A proline sits in a helical stretch of bacterial cytidine deaminase, with a methionine beside it and a lysine about a turn away. This enzyme is the target, and the binder is a 64-residue minibinder that meets the site with two helices. All structures and binding outcomes here are computed, and none comes from an assay.

Target sequence: MNYRDGRHKQNEKTNPVKKINDDNNKTGDNDRNKVVIPEDALIRAAFKILPMAYAPYSHFHVGAALLGKSGNIYTGINIENASYTPTNCAERTAFFKAVSHGEKEFKAIAVCGGRDGIVDSYVFPCGVCRQVMREFCRPEDFIIYIAKSPKDYREYKLKELLPYGFGPEDLK

Starting binder: GLADTGMSIEEMYELVMRMVELLIAYAESKGEEATEDDREDLEWRIEILFELFEDYVKEKLARQ

Computed backbone of the complex, before any changes:
């Protein structure tokens, strides 16, 4: 099955900021997230933190920027561990930082990554990170930006990346 | 800005310097074979570096 688009096209440099951030994934069914989400700033925040990644073993650096309901942005980087299992992904780092500051409701996250910090592909969250998102976020509302640059990124809702996810409501 | 992330001034400085190193490595990797897309990519990365540096300088001045 060939899905035509995630968001594909690069925006033009000068005025394209007003255009959709590529036109591959035109989800016009609910505008509440589009109006309040500063996706350019969020994606740039993920790129800004990326050089701080601690990845001495894989050399694969990931940066993430998580947007809280408050409007605050919480950044995260992957933090590898020599015994592997304690390794913490960038997305999870951002969530744990935000929750430690008292924020528990979120609107969107931006993720970027690449070998030695050079981003040239779309880097998707791992299953563990998708499950962490499911704990705090409504699958039908939470937006995930997978970015190669501020002008070249794809937009997904959590339900698209973790269908039928296990959530807090399943323990009540 | 960077101050909203809870970073210390020392961490902000480190981030700026790491971004400089990354940009240099990126430019060296592209060198004589740089495409138009590579040049556009470098431009926005430079914008990000300037934003980081501006954040650092503003925070440095605010803490004096």
């Amino acid at each position: 099955m060939n899905y035509r688009d995630g968001r594909h096209k690069q925006n033009e440099k000068t005025n394209p900021v007003k255009k959709i951030n590529d036109d591959n994934n035109k989800t016009g069914d609910n505008d509440r997230n589009k109006v309040v989400i500063p996706e350019d700033a969020l994606i740039r925040a993920a790129f800004k933190i990326l050089p701080m990644a601690y990845a001495p073993y894989s050399h694969f650096h990931v940066g993430a920027a998580l947007l809280g309901k408050s409007g605050n942005i919480y950044t995260g980087i992957n933090i590898e561990n020599a015994s592997y299992t304690p390794t913490n992904c960038a997305e999870r780092t951002a969530f744990f930082k935000a929750v430690s500051h008292g924020e528990k409701e979120f609107k969107a996250i931006a993720v970027c990554g690449g070998r030695d910090g050079i981003v040239d592909s779309y880097v998707f969250p791992c299953g563990v990170c998708r499950q962490v998102m499911r704990e705090f976020c409504r699958p039908e509302d939470f937006i995930i930006y997978i970015a190669k640059s501020p002008k070249d990124y794809r937009e997904y809702k959590l339900k698209e990346l973790l269908p039928y996810g296990f959530g807090p409501e399943d323990l009540k | 800005g960077l101050a909203d992330t809870g970073m210390s001034i020392e961490e902000m400085y480190e981030l700026v310097m790491r971004m400089v190193e990354l940009l240099i490595a990126y430019a060296e990797s592209k060198g004589e074979e740089a495409t138009e897309d590579d040049r556009e990519d470098l431009e926005w990365r430079i914008e990000i570096l300037f934003e980081l540096f501006e954040d650092y300088v503003k925070e440095k001045l605010a803490r004096q």

At the outset, binder helix 1 lays L15, R18 and M19 around target P51 and reaches target loop residues G117 and I118 with L22 and Y26. Helix 2 sets W44 against target F47, S149 and P150, and gathers I48, E51 and L52 around target K48. Each design is made from, and compared with, the best so far, called the incumbent.

Note on L15R/D41N: predicted binding goes up sharply. Binder L15 lies against target K48, P51 and M52; arginine keeps the latter two and hydrogen-bonds to the P51 backbone, taking over that role from binder R18. The pose shifts, bringing binder L2 and M12 onto target M52. Binder position 41 only grazes target S149 either way, so the arginine is the likelier cause, though it is not isolated. Both swaps carry forward.

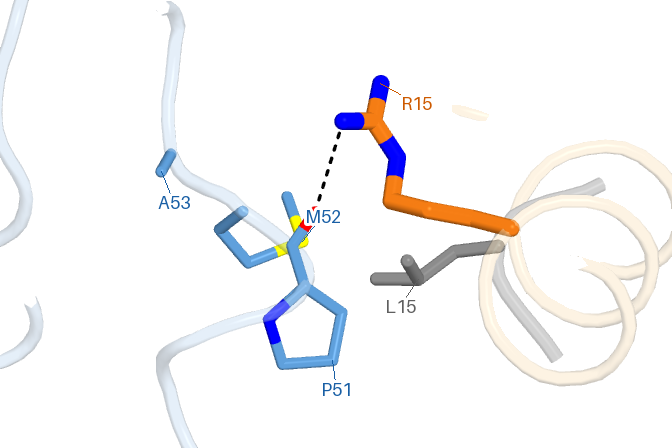
L15R near target P51, M52 and A53, with the old binder laid onto the new pose, the old side chain gray, the new one orange and target residues blue. In every panel, a dashed line is a polar contact in that particular model; the text goes by what most predictions agree on, which may be fewer bonds.

If the incumbent is edited by M12Y/R15I/L22I, it is predicted to bind far less strongly. No reliable pose emerges, so only the old contacts offer clues. Isoleucine cannot supply the side-chain hydrogen bond from binder R15 to target P51, and tyrosine may be too bulky where binder M12 meets target M52. The swaps cannot be judged separately, and all are dropped.

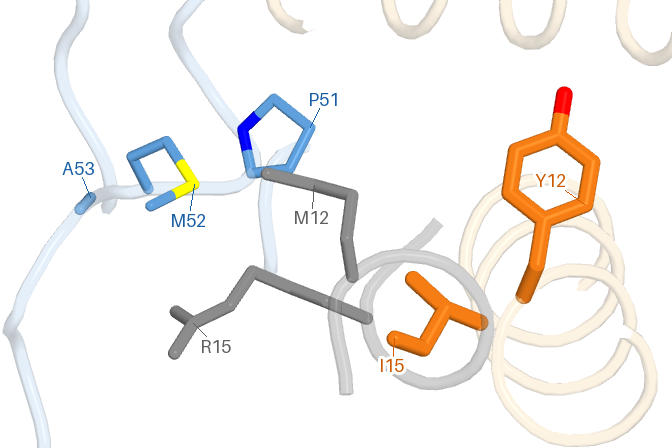
R15I and M12Y, laid onto the earlier design's pose, with target P51, M52 and A53.

Assessed L23E/R45D/L52Q; the modelled binder falls far short of the incumbent and finds no dependable placement. In the incumbent, L23 rests on target I118, L52 on target K48 and P51, and R45 lies along target F47 while hydrogen-bonding to the G117 backbone. Polar replacements for the leucines plausibly weaken the hydrophobic contacts, and a short aspartate has neither the reach nor the donor groups of arginine.

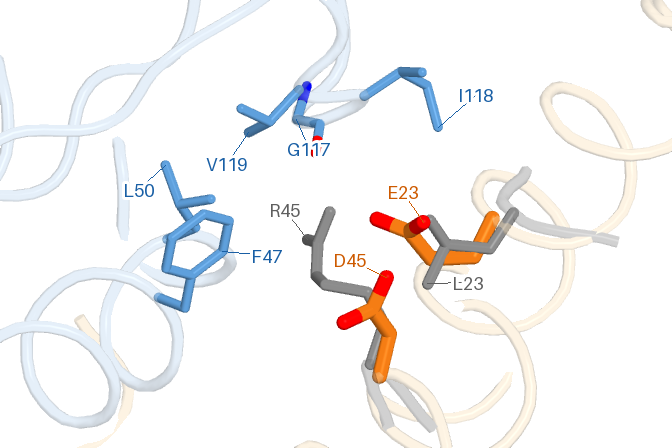
R45D and L23E on the earlier design's pose, with target F47, L50, G117, I118 and V119.

Per the model, N41R/E51M probably lowers affinity for the target a great deal. The pose becomes uncertain, although binder N41 only brushes target S149 and binder E51 only brushes target K48. Such light contacts do not explain the loss. Adding a positive charge and removing a negative one may simply suit this lysine-rich surface poorly.

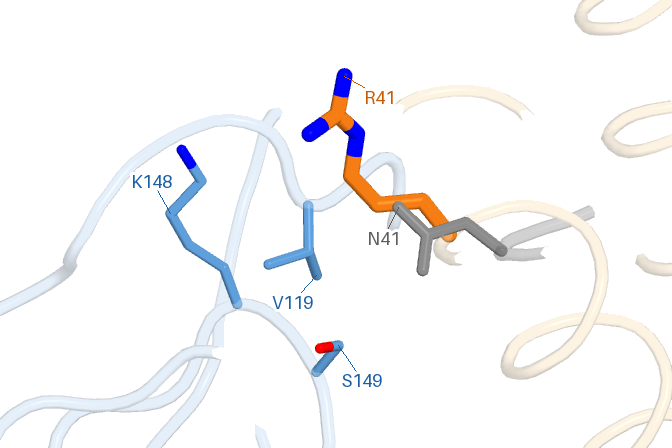
N41R on the earlier design's pose, beside target V119, K148 and S149.

Note re R15L/Y26R/W44D: predicted affinity is left about as is. Binder L15 still touches target P51 but loses the hydrogen bond, and binder D44 gives up the tryptophan's contact with target F47. Salt bridges appear from binder R26, D44 and E47 to target D120, K151 and R44, respectively. These may offset the losses, which suggests that neither R15 nor a ring at binder position 44 is indispensable. The incumbent stays.

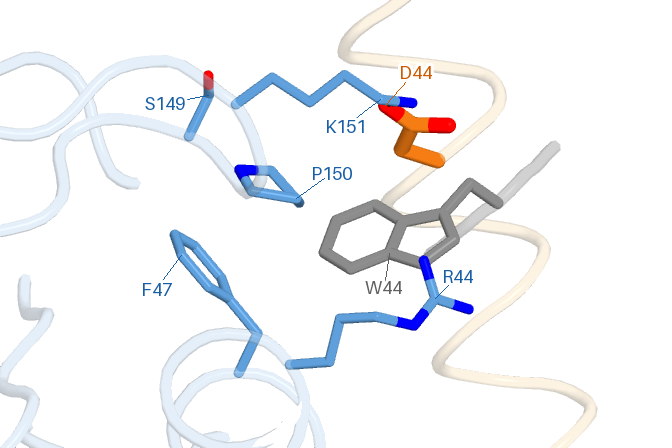
W44D among target R44, F47, S149, P150 and K151.

For the R15K/Y26R/D55Y design, we'd expect binding to be weaker than the incumbent's. Binder K15 touches target M52 but loses the hold on P51, and binder Y55 makes no lasting contact where D55 pairs with target K48. Binder R26 again bridges to target D120, apparently without making up for those losses.

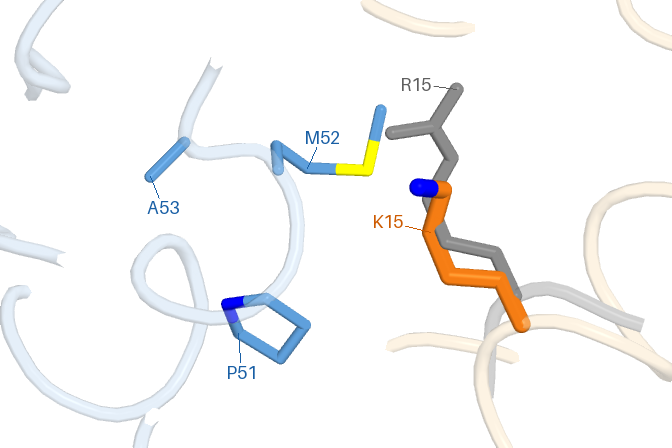
R15K beside target P51, M52 and A53.

Note on M12N/L52T: computed binding goes down steeply. Binder N12 loses the methionine's contact with target M52, and binder T52 only skims target K48, where leucine covers K48 and P51. The pose shifts, and the hydrogen bond to target P51 passes from binder R15 back to R18, as in the starting design. The smaller, more polar side chains seem unable to hold the incumbent's arrangement.

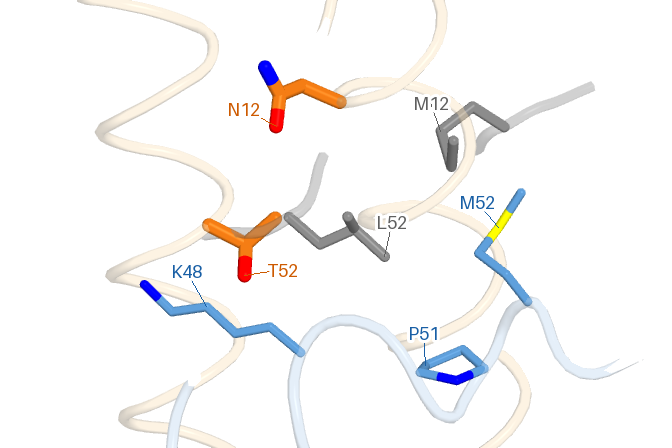
L52T and M12N with target K48, P51 and M52.

If the incumbent takes E40V/W44M/L52Y, it is expected to bind much less strongly. The model cannot place this design with confidence. Valine removes the salt bridge from binder E40 to target K151, methionine replaces a broad ring against target F47 and P150, and tyrosine may crowd the leucine's spot by target K48 and P51. Any of these could contribute.

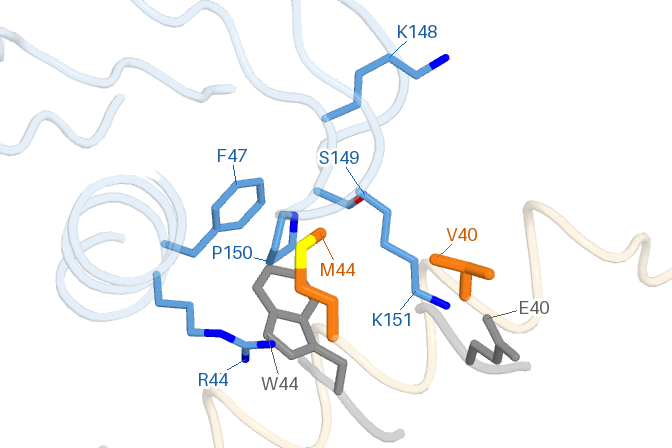
W44M and E40V on the earlier design's pose, with target residues including F47, P150 and K151.

Assessed L22R/R45H; the binder is predicted to underperform the incumbent. Binder R22, like the leucine, only grazes the target. Binder H45 trades the arginine's contacts with target F47 and G117 for I118 and V119, including a hydrogen bond to the V119 backbone. The pose moves, and binder M12 leaves target M52 while binder D4 finds target T75. The new contacts appear to be a poor exchange.

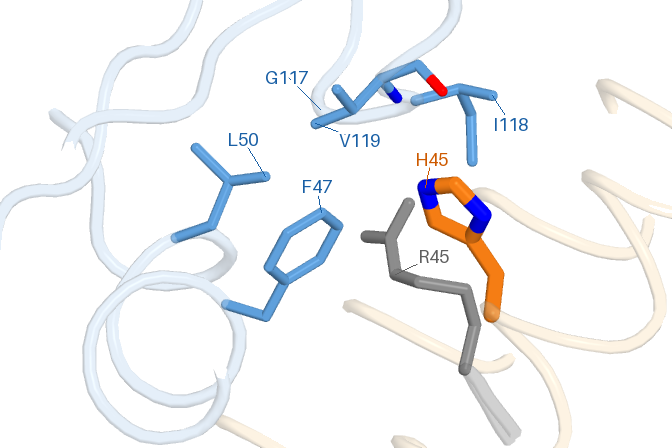
R45H with target F47, L50, G117, I118 and V119.

Per the model, M12L probably lowers affinity by a wide margin. Leucine does not maintain the contact with target M52, the pose shifts, and binder R15 loses its hydrogen bond to target P51. This lone swap shows that hydrophobicity is not enough at binder position 12. The longer, unbranched methionine likely reaches a partner that leucine cannot.

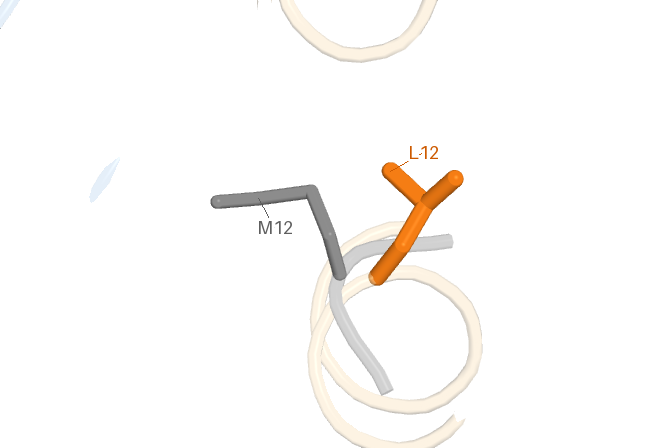
M12L, with the old binder laid onto the new pose and no target residue near enough to draw.

Note re L49N: it improves predicted affinity for the target. Binder L49 sits against target P51, whereas asparagine makes only glancing contact, so the contacts do not explain the gain. One possibility is that a smaller side chain lets its neighbours settle more comfortably around the proline. L49N joins the incumbent, alongside L15R/D41N.

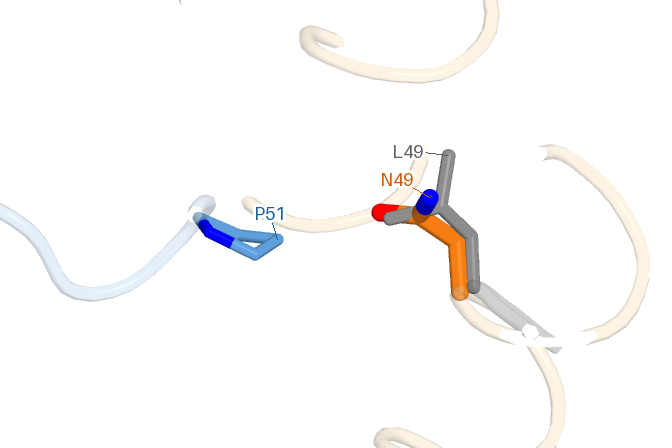
L49N next to target P51.

For the A34L design, we'd expect weaker binding than the incumbent's. Binder position 34 lies in a loop, and neither residue there keeps in touch with the target. The interface offers no explanation, though an effect on the loop's shape is conceivable. Alanine stays.

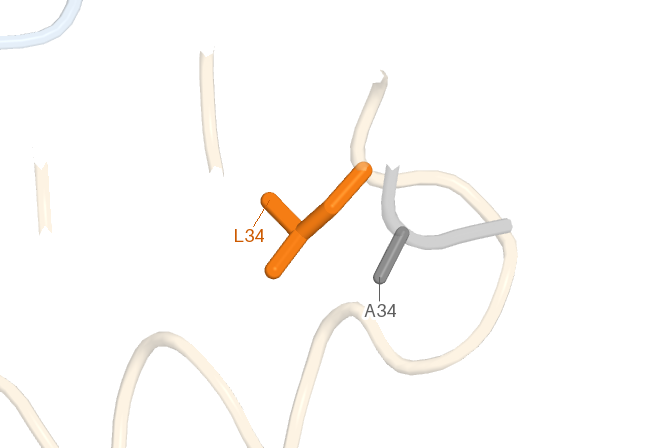
A34L, with no target residue close enough to be shown.

Note on R45E/E54I: predicted binding drops heavily, and no trustworthy pose remains. Binder E54 has no stable target partner, while binder R45 engages target F47 and the G117 backbone. A glutamate carboxylate cannot donate a hydrogen bond to a backbone carbonyl, making R45E the stronger suspect, although the paired swaps leave that unproven.

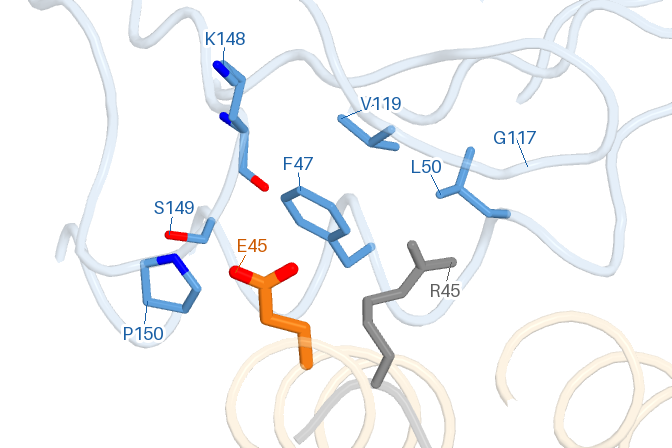
R45E on the earlier design's pose, with target residues including F47, G117 and V119.

If the incumbent is edited by E28K/W44F/I48A, it is predicted to bind more strongly. Binder F44 keeps the tryptophan's contacts with target F47 and P150 and adds target R44. Binder A48 releases that same arginine but stays against target K48. Binder position 28 has no steady contact before or after. The smaller side chains, a helical turn apart, may fit better together, but no single swap can take the credit. All three carry forward.

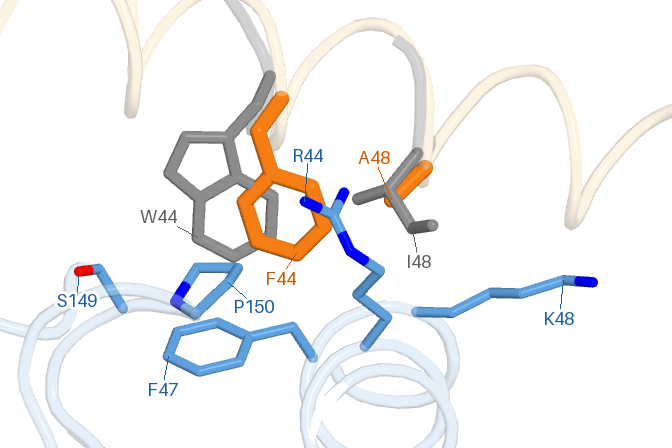
W44F and I48A with target R44, F47, K48, S149 and P150.

Assessed R45I; the modelled binder badly underperforms the incumbent and has no well-defined pose. Here binder position 45 changes alone. Isoleucine is hydrophobic enough for target F47, but it is short and branched, and its side chain cannot hydrogen-bond to target G117. Together with the aspartate, histidine and glutamate designs, this suggests that the position needs both arginine's length and its donor tip.

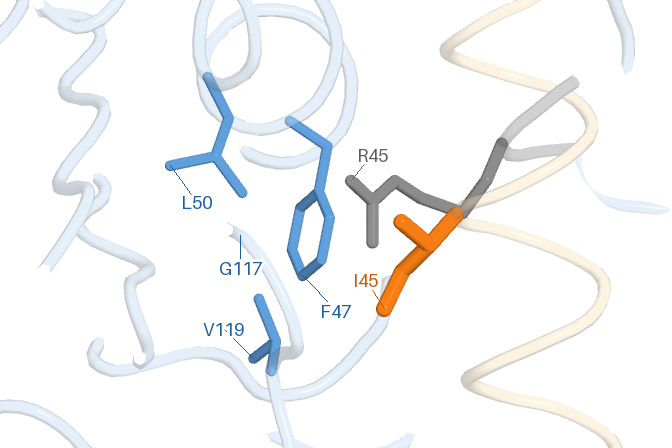
R45I on the earlier design's pose, with target F47, L50, G117 and V119.

Per the model, A48K probably lowers affinity severely. The binder's alanine sits against target K48; the new lysine touches both that residue and target R44, bringing like charges together near the arginine. Binder R15, M19 and L52 also lose their packing against target P51, L50 and K48, respectively. Repulsion and extra bulk likely disturb the fit, and the swap is dropped.

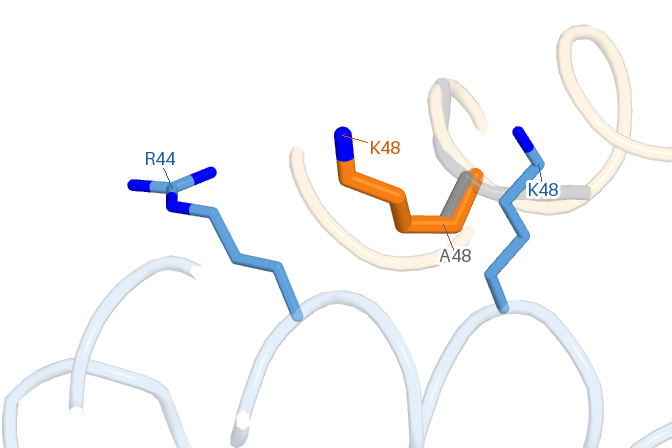
A48K facing target R44 and K48.

The best design overall carries L15R/E28K/D41N/W44F/I48A/L49N. It is predicted to bind far better than the start, and its interface is modelled with confidence.

Final binder: GLADTGMSIEEMYERVMRMVELLIAYAKSKGEEATEDDRENLEFRIEANFELFEDYVKEKLARQ

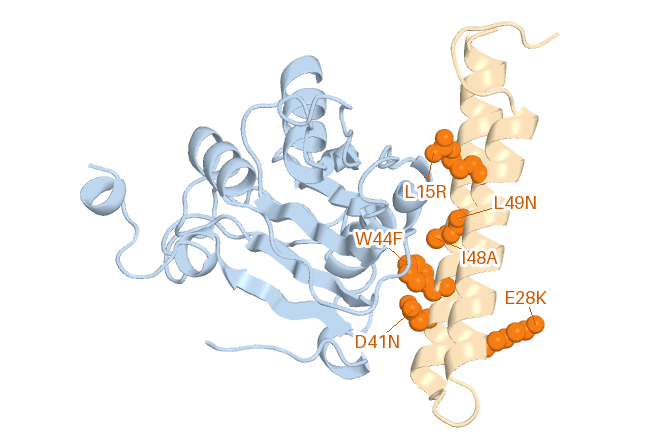
The whole final complex, with the target pale blue, the binder pale orange and side chains that differ from the start as orange spheres.

The predictions favor a binder that covers the target's hydrophobic patch and reaches its backbone with long hydrogen-bond donors. The clearest preferences, each backed by a lone swap, are arginine at binder position 45 for target F47 and G117, and methionine at binder position 12 for target M52. Arginine at binder position 15 suits target P51, though leucine ties when accompanied by new salt bridges. Binder M19 and L52 supply hydrophobic contact around that proline, and binder L23 and Y26 cover target I118.

Along binder helix 2, the favored combination is phenylalanine at 44, a small alanine at 48 and asparagine at 49, with acidic E40 and D55 paired to target K151 and K48. The predictions argue against positive charge facing target R44 and K48, against shorter or branched replacements for binder M12 and R45, and, less certainly because other swaps come with them, against polar or aromatic replacements for binder L52.